# Nanobody substitutions against a bacterial leucine-rich repeat protein

Target, a bacterial leucine-rich repeat domain-containing protein (possibly a single domain of it): MERNEAYREAEQKIEAARRSGAKELDLSVRRGGYKTPKLTALPESLGQFTQLQSLNLTNNQLTTLPEWLGQLTQLQSLNLSTN

Starting nanobody (VHH): DVQLVESGGGLVQAGGSLRVSCAASGRTFSVVLSGWFRQAPGKEREFVAAIALSSDITYYADSVKGRFTISRDSAKNTVYLQMNSLKPEDTAVYYCAASETFELSRYSEPGLYEYWGQGTQVTVSS

Structure prediction before any mutation:
Amino acid sequence: MERNEAYREAEQKIEAARRSGAKELDLSVRRGGYKTPKLTALPESLGQFTQLQSLNLTNNQLTTLPEWLGQLTQLQSLNLSTN
Amino acid sequence: DVQLVESGGGLVQAGGSLRVSCAASGRTFSVVLSGWFRQAPGKEREFVAAIALSSDITYYADSVKGRFTISRDSAKNTVYLQMNSLKPEDTAVYYCAASETFELSRYSEPGLYEYWGQGTQVTVSS
């Protein structure tokens, strides 16, 4: 399966947020950039981020969600708009 | 994008039970919150129940706790509201609603929901 630049950047953001103990993660893609890469799949390492309380996935190209997303039981905010 | 169709409403005697259904179609993968609201004549639309589709955690208005159960069948893209011990006060048009956003502090707010069905009438006779 192809893993594009957005996927690799998301992996780096996930790791940095985990190391810093963050509870919020913004993986949204801002509007306006026609060449801005968008996620087509979520990195599996996100499933390990069980303290996460806020996840923003706005403006990506996701078409399915992995079953392990339900393991993030502390989420208080989840946004999938514009996918 | 997302279309919601309610079914299962009708006339039932007080103390009876009724199940209403909400079938979703279109680009449903991004729907993360589904809920039921109701509106009686002359009243504002009020929250009934919701389910967070990523976790299956359920939420209920105090007036229906213990009597109503929200559930879903992900294979059919359908959300159900089982209504037991019905009272005349439960008479209303019941609306299915869905959102691509889940917020713990706002799930009971109609404004969080982008998609709405046309409603199904539930009438409880005394």

The site lay between target residues Leu62 and Asn83, taking in loops, a helical turn at Leu69 and Gly70, and a short strand from Ser77 to Asn79. The nanobody's CDR3 ran alongside that strand, while its CDR1 reached target Leu62, Thr63, Leu78, Leu80 and Asn83. Numbering is sequential along each chain and follows no antibody scheme.

All structures and outcomes here were computed, and none was confirmed by experiment. Each variant was built on and compared with the template, meaning the best design up to that point. Substitutions always refer to the nanobody.

## V32F

Val32 in CDR1 rested against target Leu78 and Leu80. With V32F present, the predicted hold on the target loosened greatly, and the substitution was dropped. The variant could not be placed on the target with confidence, so no new contacts could be read. The phenyl ring may have been too large for the space valine filled.

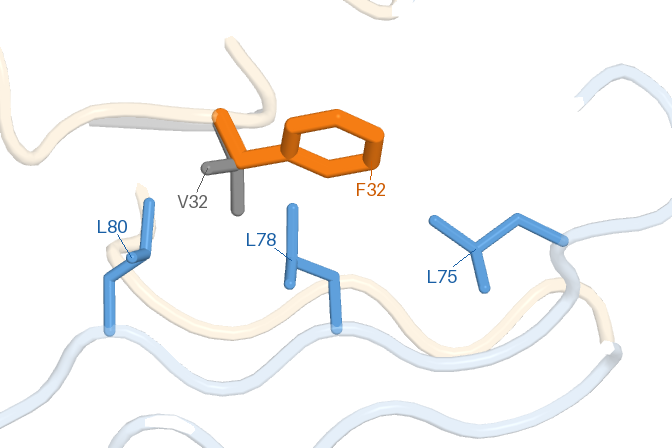
V32F beside target Leu75, Leu78 and Leu80, with the old side chain in gray, the new one in orange and target residues in blue. In every panel, a dashed line is a polar contact in that particular model; only those that persist from model to model count as bonds in the text.

## S54N

Ser54 in CDR2 only grazed target Gly70 and Leu78. S54N left the predicted interaction about where it was, and the template stayed. Asparagine did reach Leu78, but a small polar amide probably gained little from lying against a leucine.

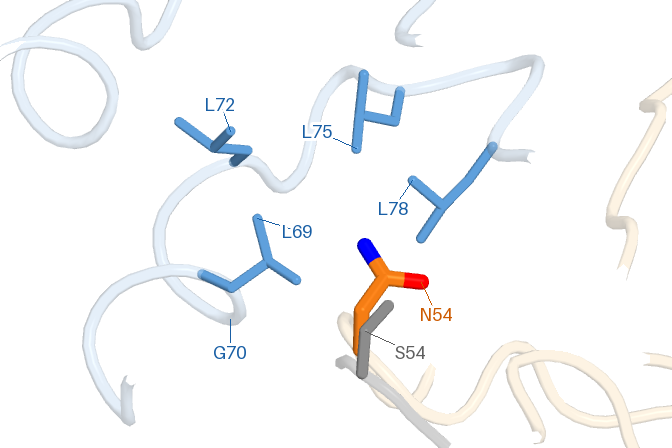
S54N with target Leu69, Gly70, Leu72, Leu75 and Leu78.

## L104S

Leu104 in CDR3 lay against target Gln76, and their backbones were hydrogen bonded. For L104S, predicted binding was flat, so leucine remained. Serine kept both the bond and the contact, suggesting that the main chain did most of the work here.

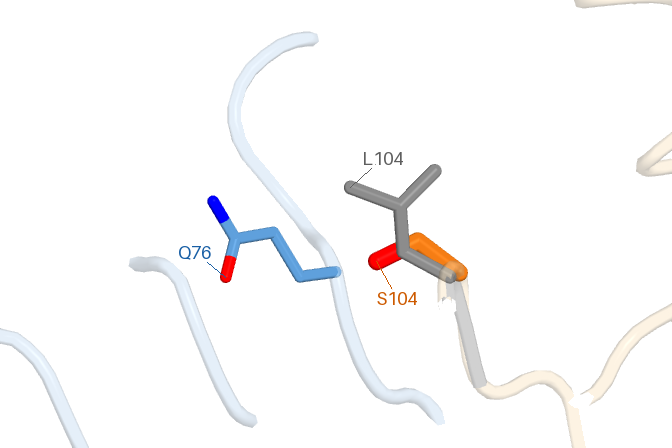
L104S next to target Gln76.

## R27T and V32L

In CDR1, Arg27 hydrogen bonded to the backbone of target Asn83, and Val32 touched target Leu78 and Leu80. With R27T and V32L together, the modelled grip loosened, and neither was kept. No reliable bound arrangement emerged. Threonine lacks arginine's reach and leucine needs more room than valine, so either could have been responsible.

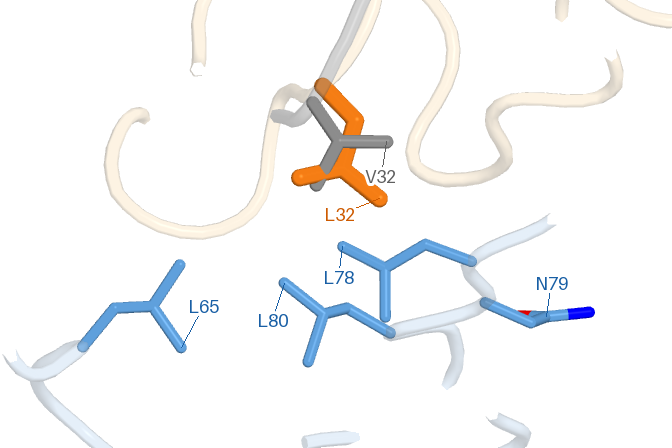
V32L among target Leu65, Leu78, Asn79 and Leu80.

## S54Y

Ser54 made only glancing contact with target Gly70 and Leu78. S54Y strengthened the predicted interaction, and this variant became the template. Tyrosine settled against target Leu69, Leu75 and Leu78. Its broad ring probably covered hydrophobic surface that serine and asparagine were too small and polar to bury.

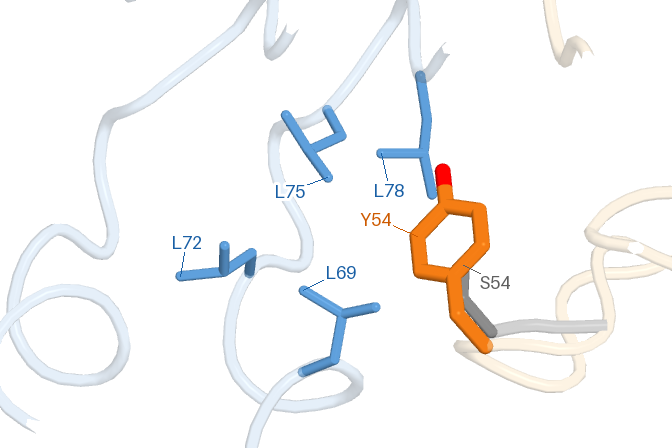
S54Y with target Leu69, Leu72, Leu75 and Leu78.

## S55Q and T101I

Ser55 in CDR2 brushed target Gly70, while Thr101 in CDR3 touched target Asn79 and, in this template, hydrogen bonded to it. For S55Q with T101I, predicted binding was up, and both were carried forward.

Gln55 hydrogen bonded to the backbone of target Leu69, and Ile101 stayed against Asn79 without threonine's bond. Nanobody Phe29 traded target Asn83 for Thr64 and Leu65, while nanobody Tyr54 traded Leu75 and Leu78 for Leu65. Glutamine's longer reach was a plausible source of the gain, but the two substitutions were not separated.

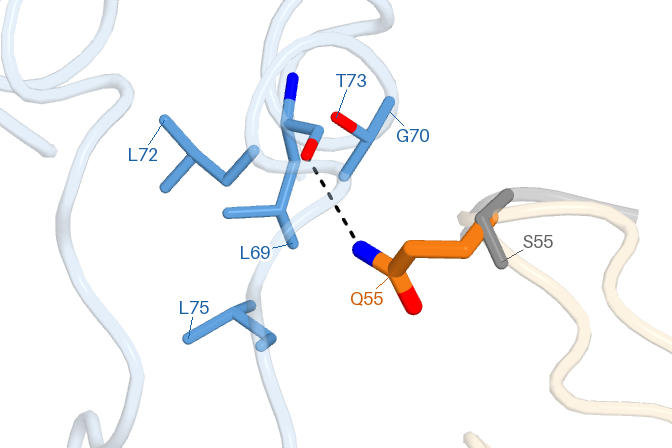
S55Q with target Leu69, Gly70, Leu72, Thr73 and Leu75.

## E100D

Glu100 in CDR3 shared a main-chain hydrogen bond with target Leu80 and leaned on target Ser81. With E100D in place, the predicted hold was essentially unchanged, and glutamate stayed. The shorter aspartate kept the bond but lost Ser81, while nanobody Gln55 picked up target Leu75. The Ser81 contact therefore seemed to matter little.

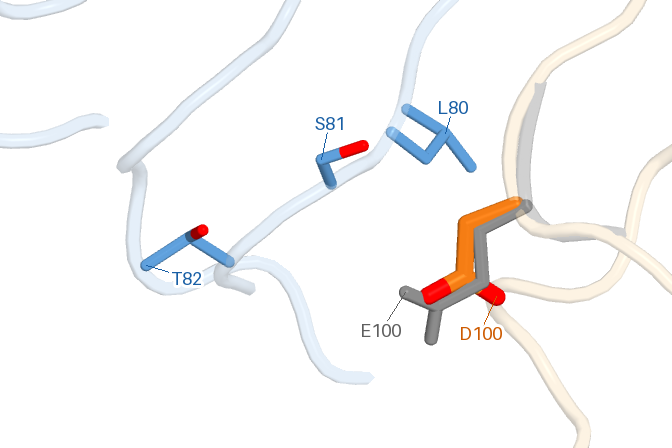
E100D beside target Leu80, Ser81 and Thr82.

## Y54R and E103S

Tyr54 sat against target Leu65 and Leu69, and Glu103 in CDR3 hydrogen bonded to target Ser77. Y54R with E103S weakened the computed interaction, and the pair was discarded.

Arg54 retained only Leu65, Ser103 merely skimmed target Gln76, and nanobody Gln55 lost its bond to Leu69. A flexible, charged side chain was probably a poor replacement for a ring among leucines, although the loss of the Ser77 bond may have contributed.

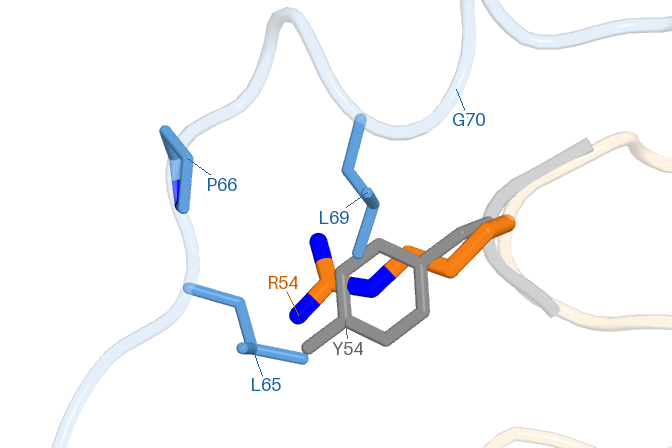
Y54R near target Leu65, Pro66, Leu69 and Gly70.

## V32M

Val32 still touched target Leu78 and Leu80. For V32M, predicted binding was down, so valine was retained.

Methionine reached the same leucines, but nanobody Phe29 lost target Leu65. Nanobody Tyr54 left Leu65 and Leu69 for Leu75 and Leu78, forming a hydrogen bond to the Leu75 backbone. Like the phenylalanine and leucine variants, this one suggested that extra bulk at position 32 was hard to accommodate.

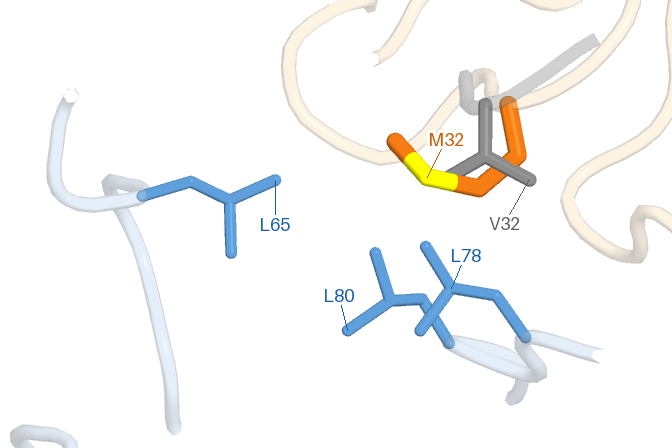
V32M among target Leu65, Leu78 and Leu80.

## A52L

Ala52 in CDR2 had no consistent contact with the target. With A52L present, the predicted hold tightened, giving a new template.

Leu52 made no lasting contact either. However, nanobody Gln55 now lay against target Gly70 and Thr73, and nanobody Ile57 also reached Thr73. The effect appeared to be indirect, perhaps because the larger side chain supported CDR2 in a shape that met the target better.

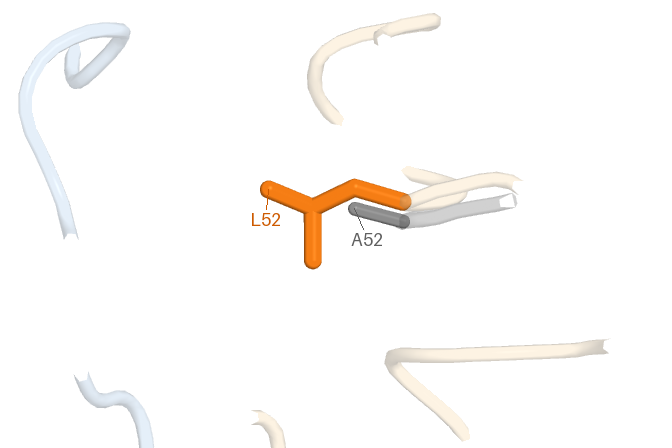
A52L, with no target residue close enough to be drawn.

## Q55S and L104Y

In this template, Gln55 hydrogen bonded to the backbones of target Leu69 and Leu72 and touched Gly70 and Thr73. Leu104 kept its contact and main-chain bond with target Gln76. Q55S with L104Y weakened the predicted interaction, and neither was adopted.

Tyr104 preserved leucine's contacts, whereas Ser55 lost glutamine's bonds and only grazed Gly70. Nanobody Ile57 lost Thr73, and nanobody Phe29 and Tyr54 shifted from target Leu65 back to earlier partners. This pointed toward the shortening at position 55, though a cost from tyrosine could not be excluded.

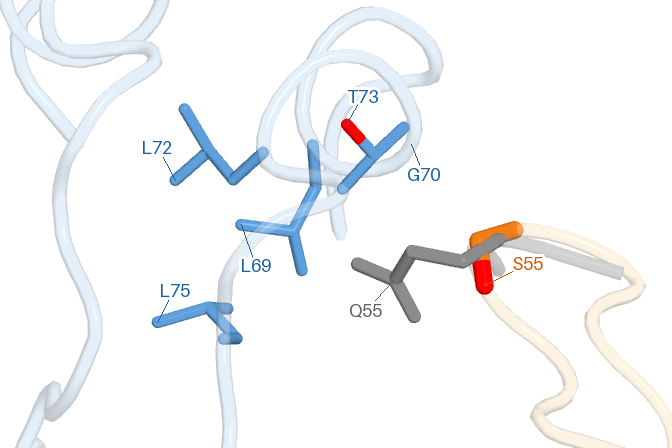
Q55S with target Leu69, Gly70, Leu72, Thr73 and Leu75.

## I101L and F102V

Ile101 touched target Asn79. Phe102, next in CDR3, rested on target Gln76 and shared a main-chain hydrogen bond with target Leu78. For I101L with F102V, predicted binding was sharply down, and the template stood.

Leu101 still met Asn79, and Val102 kept the bond but lay against Leu78 instead of Gln76. Nanobody Val32 lost target Leu80, and nanobody Gln55 lost Gly70 and Thr73. Removing the ring was the more drastic change and the likelier cause, although this pair alone could not establish that.

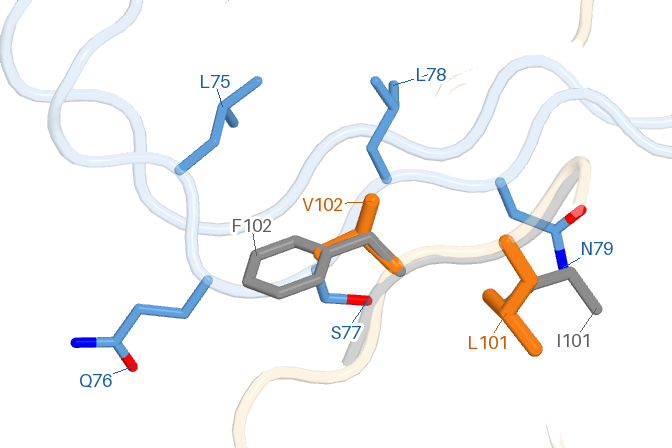
F102V and I101L along target Leu75, Gln76, Ser77, Leu78 and Asn79.

## E103N

By this stage, Glu103 only skimmed target Gln76 and Ser77. With E103N, the expected hold stayed about the same, and the substitution was not kept. Asparagine touched the same residues just as lightly, so the negative charge seemed dispensable in this template.

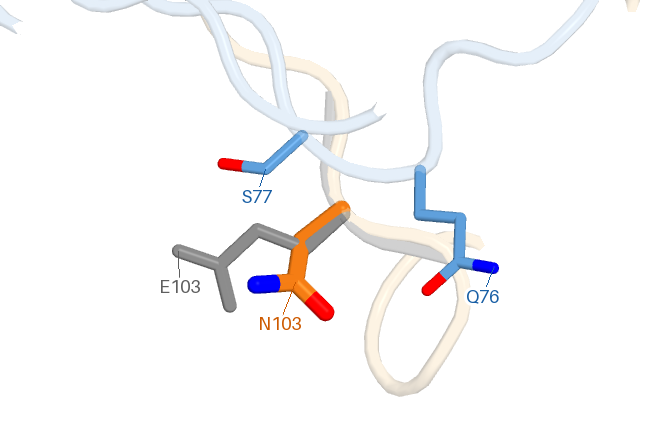
E103N near target Gln76 and Ser77.

## F29N and F102M

Phe29 in CDR1 covered target Leu62, Thr63, Thr64 and Leu65, while Phe102 lay on target Gln76 and bonded to the Leu78 backbone. F29N with F102M greatly weakened the modelled interaction, and both were dropped.

Asn29 hydrogen bonded to the backbones of Leu62 and Thr63 but gave up Thr64 and Leu65. Met102 kept the main-chain bond and stretched along target Leu75 to Leu78, and nanobody Glu103 regained its bond to Ser77. Meanwhile, nanobody Gln55 lost Gly70, and both it and Ile57 lost Thr73. The new contacts apparently could not replace the aromatic packing, though the cost of each substitution remained unknown.

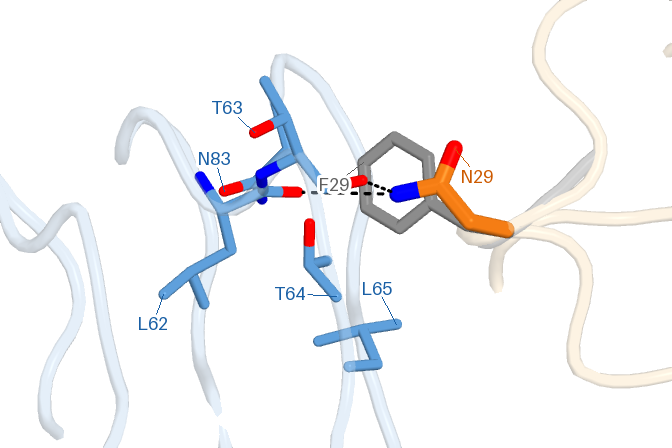
F29N with target Leu62, Thr63, Thr64, Leu65 and Asn83.

## S30G and E100Q

Ser30 in CDR1 brushed target Leu80. Glu100 bonded to the Leu80 backbone and touched target Ser81. For S30G with E100Q, predicted binding was down, and the template was unchanged.

Gly30 remained at the fringe, and Gln100 kept glutamate's contacts while fitting against Leu80 as well. Nanobody Arg27 lost its bond to target Asn83, which nanobody Phe29 now touched. Glycine may have loosened CDR1, or the lost charge may have mattered; the contacts did not settle it.

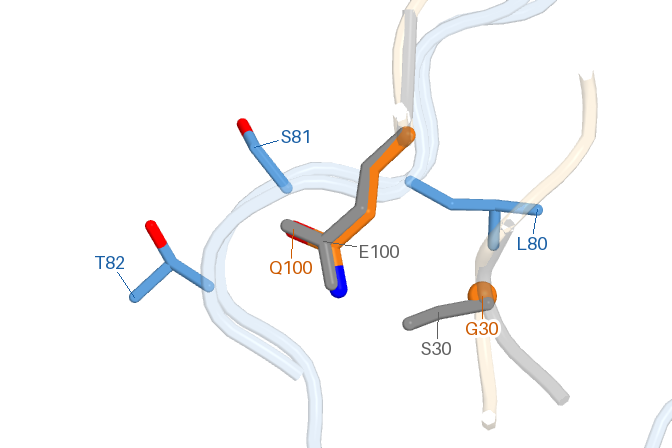
E100Q and S30G near target Leu80, Ser81 and Thr82.

## F102Q

Phe102 lay against target Gln76, with its main chain bonded to target Leu78. With F102Q alone, the predicted hold loosened greatly, and phenylalanine stayed.

Gln102 kept that bond, touched Leu78 and added a hydrogen bond to the backbone of target Leu75, but it left Gln76. Nanobody Gln55 lost its Leu69 bond and, as in the valine and methionine variants, its contacts with Gly70 and Thr73. The ring probably helped seat the nanobody so that CDR2 could engage as well.

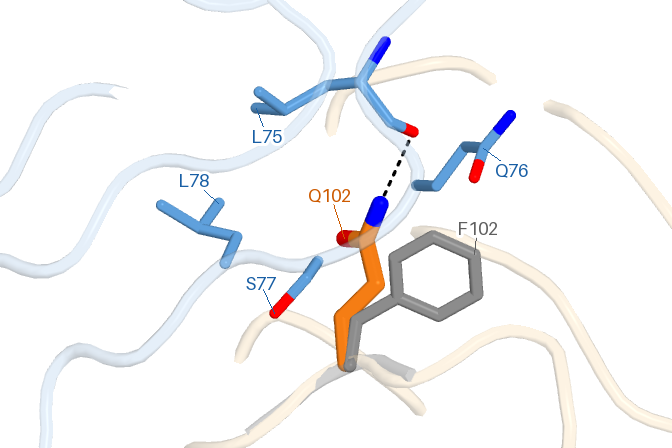
F102Q beside target Leu75, Gln76, Ser77 and Leu78.

## The best design

The best design carried A52L, S54Y, S55Q and T101I. It was predicted to bind far better than the starting nanobody, and its interface was modelled with confidence.

Final sequence: DVQLVESGGGLVQAGGSLRVSCAASGRTFSVVLSGWFRQAPGKEREFVAAILLYQDITYYADSVKGRFTISRDSAKNTVYLQMNSLKPEDTAVYYCAASEIFELSRYSEPGLYEYWGQGTQVTVSS

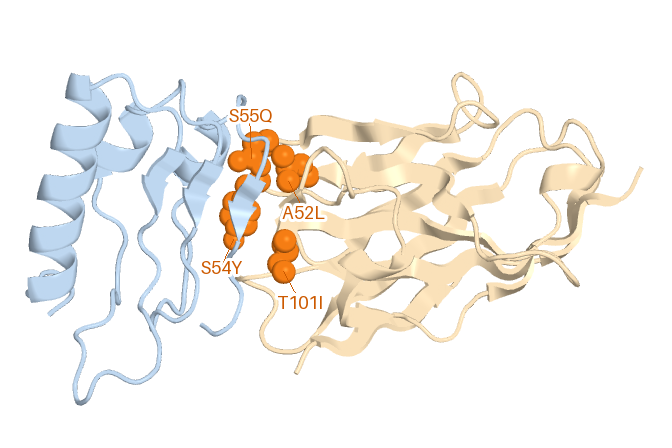
The whole final complex, with the target in pale blue, the nanobody in pale orange and the side chains that differ from the start as orange spheres.

## What this target wants from a binder

The predictions favored a CDR3 whose main chain paired with target Gln76, Leu78 and Leu80 through nanobody positions 104, 102 and 100. Position 102 needed its phenylalanine ring among the options tried. Serine at 104, asparagine at 103 and aspartate at 100 were each tolerated, and isoleucine against target Asn79 was accepted at 101 as part of a pair.

In CDR2, the predictions favored tyrosine at 54 against the target's leucines and leucine at 52 as indirect support. A long hydrogen-bonding side chain at 55, glutamine here, appeared to suit the backbone of target Leu69 and Leu72. In CDR1, they favored a compact valine at 32 against target Leu78 and Leu80. Keeping Phe29 over target Leu62 to Leu65 and Arg27 near Asn83 also looked prudent, although both were changed only in pairs.

The predictions argued against enlarging position 32 and against trading aromatic packing for polar contacts, even where new hydrogen bonds formed.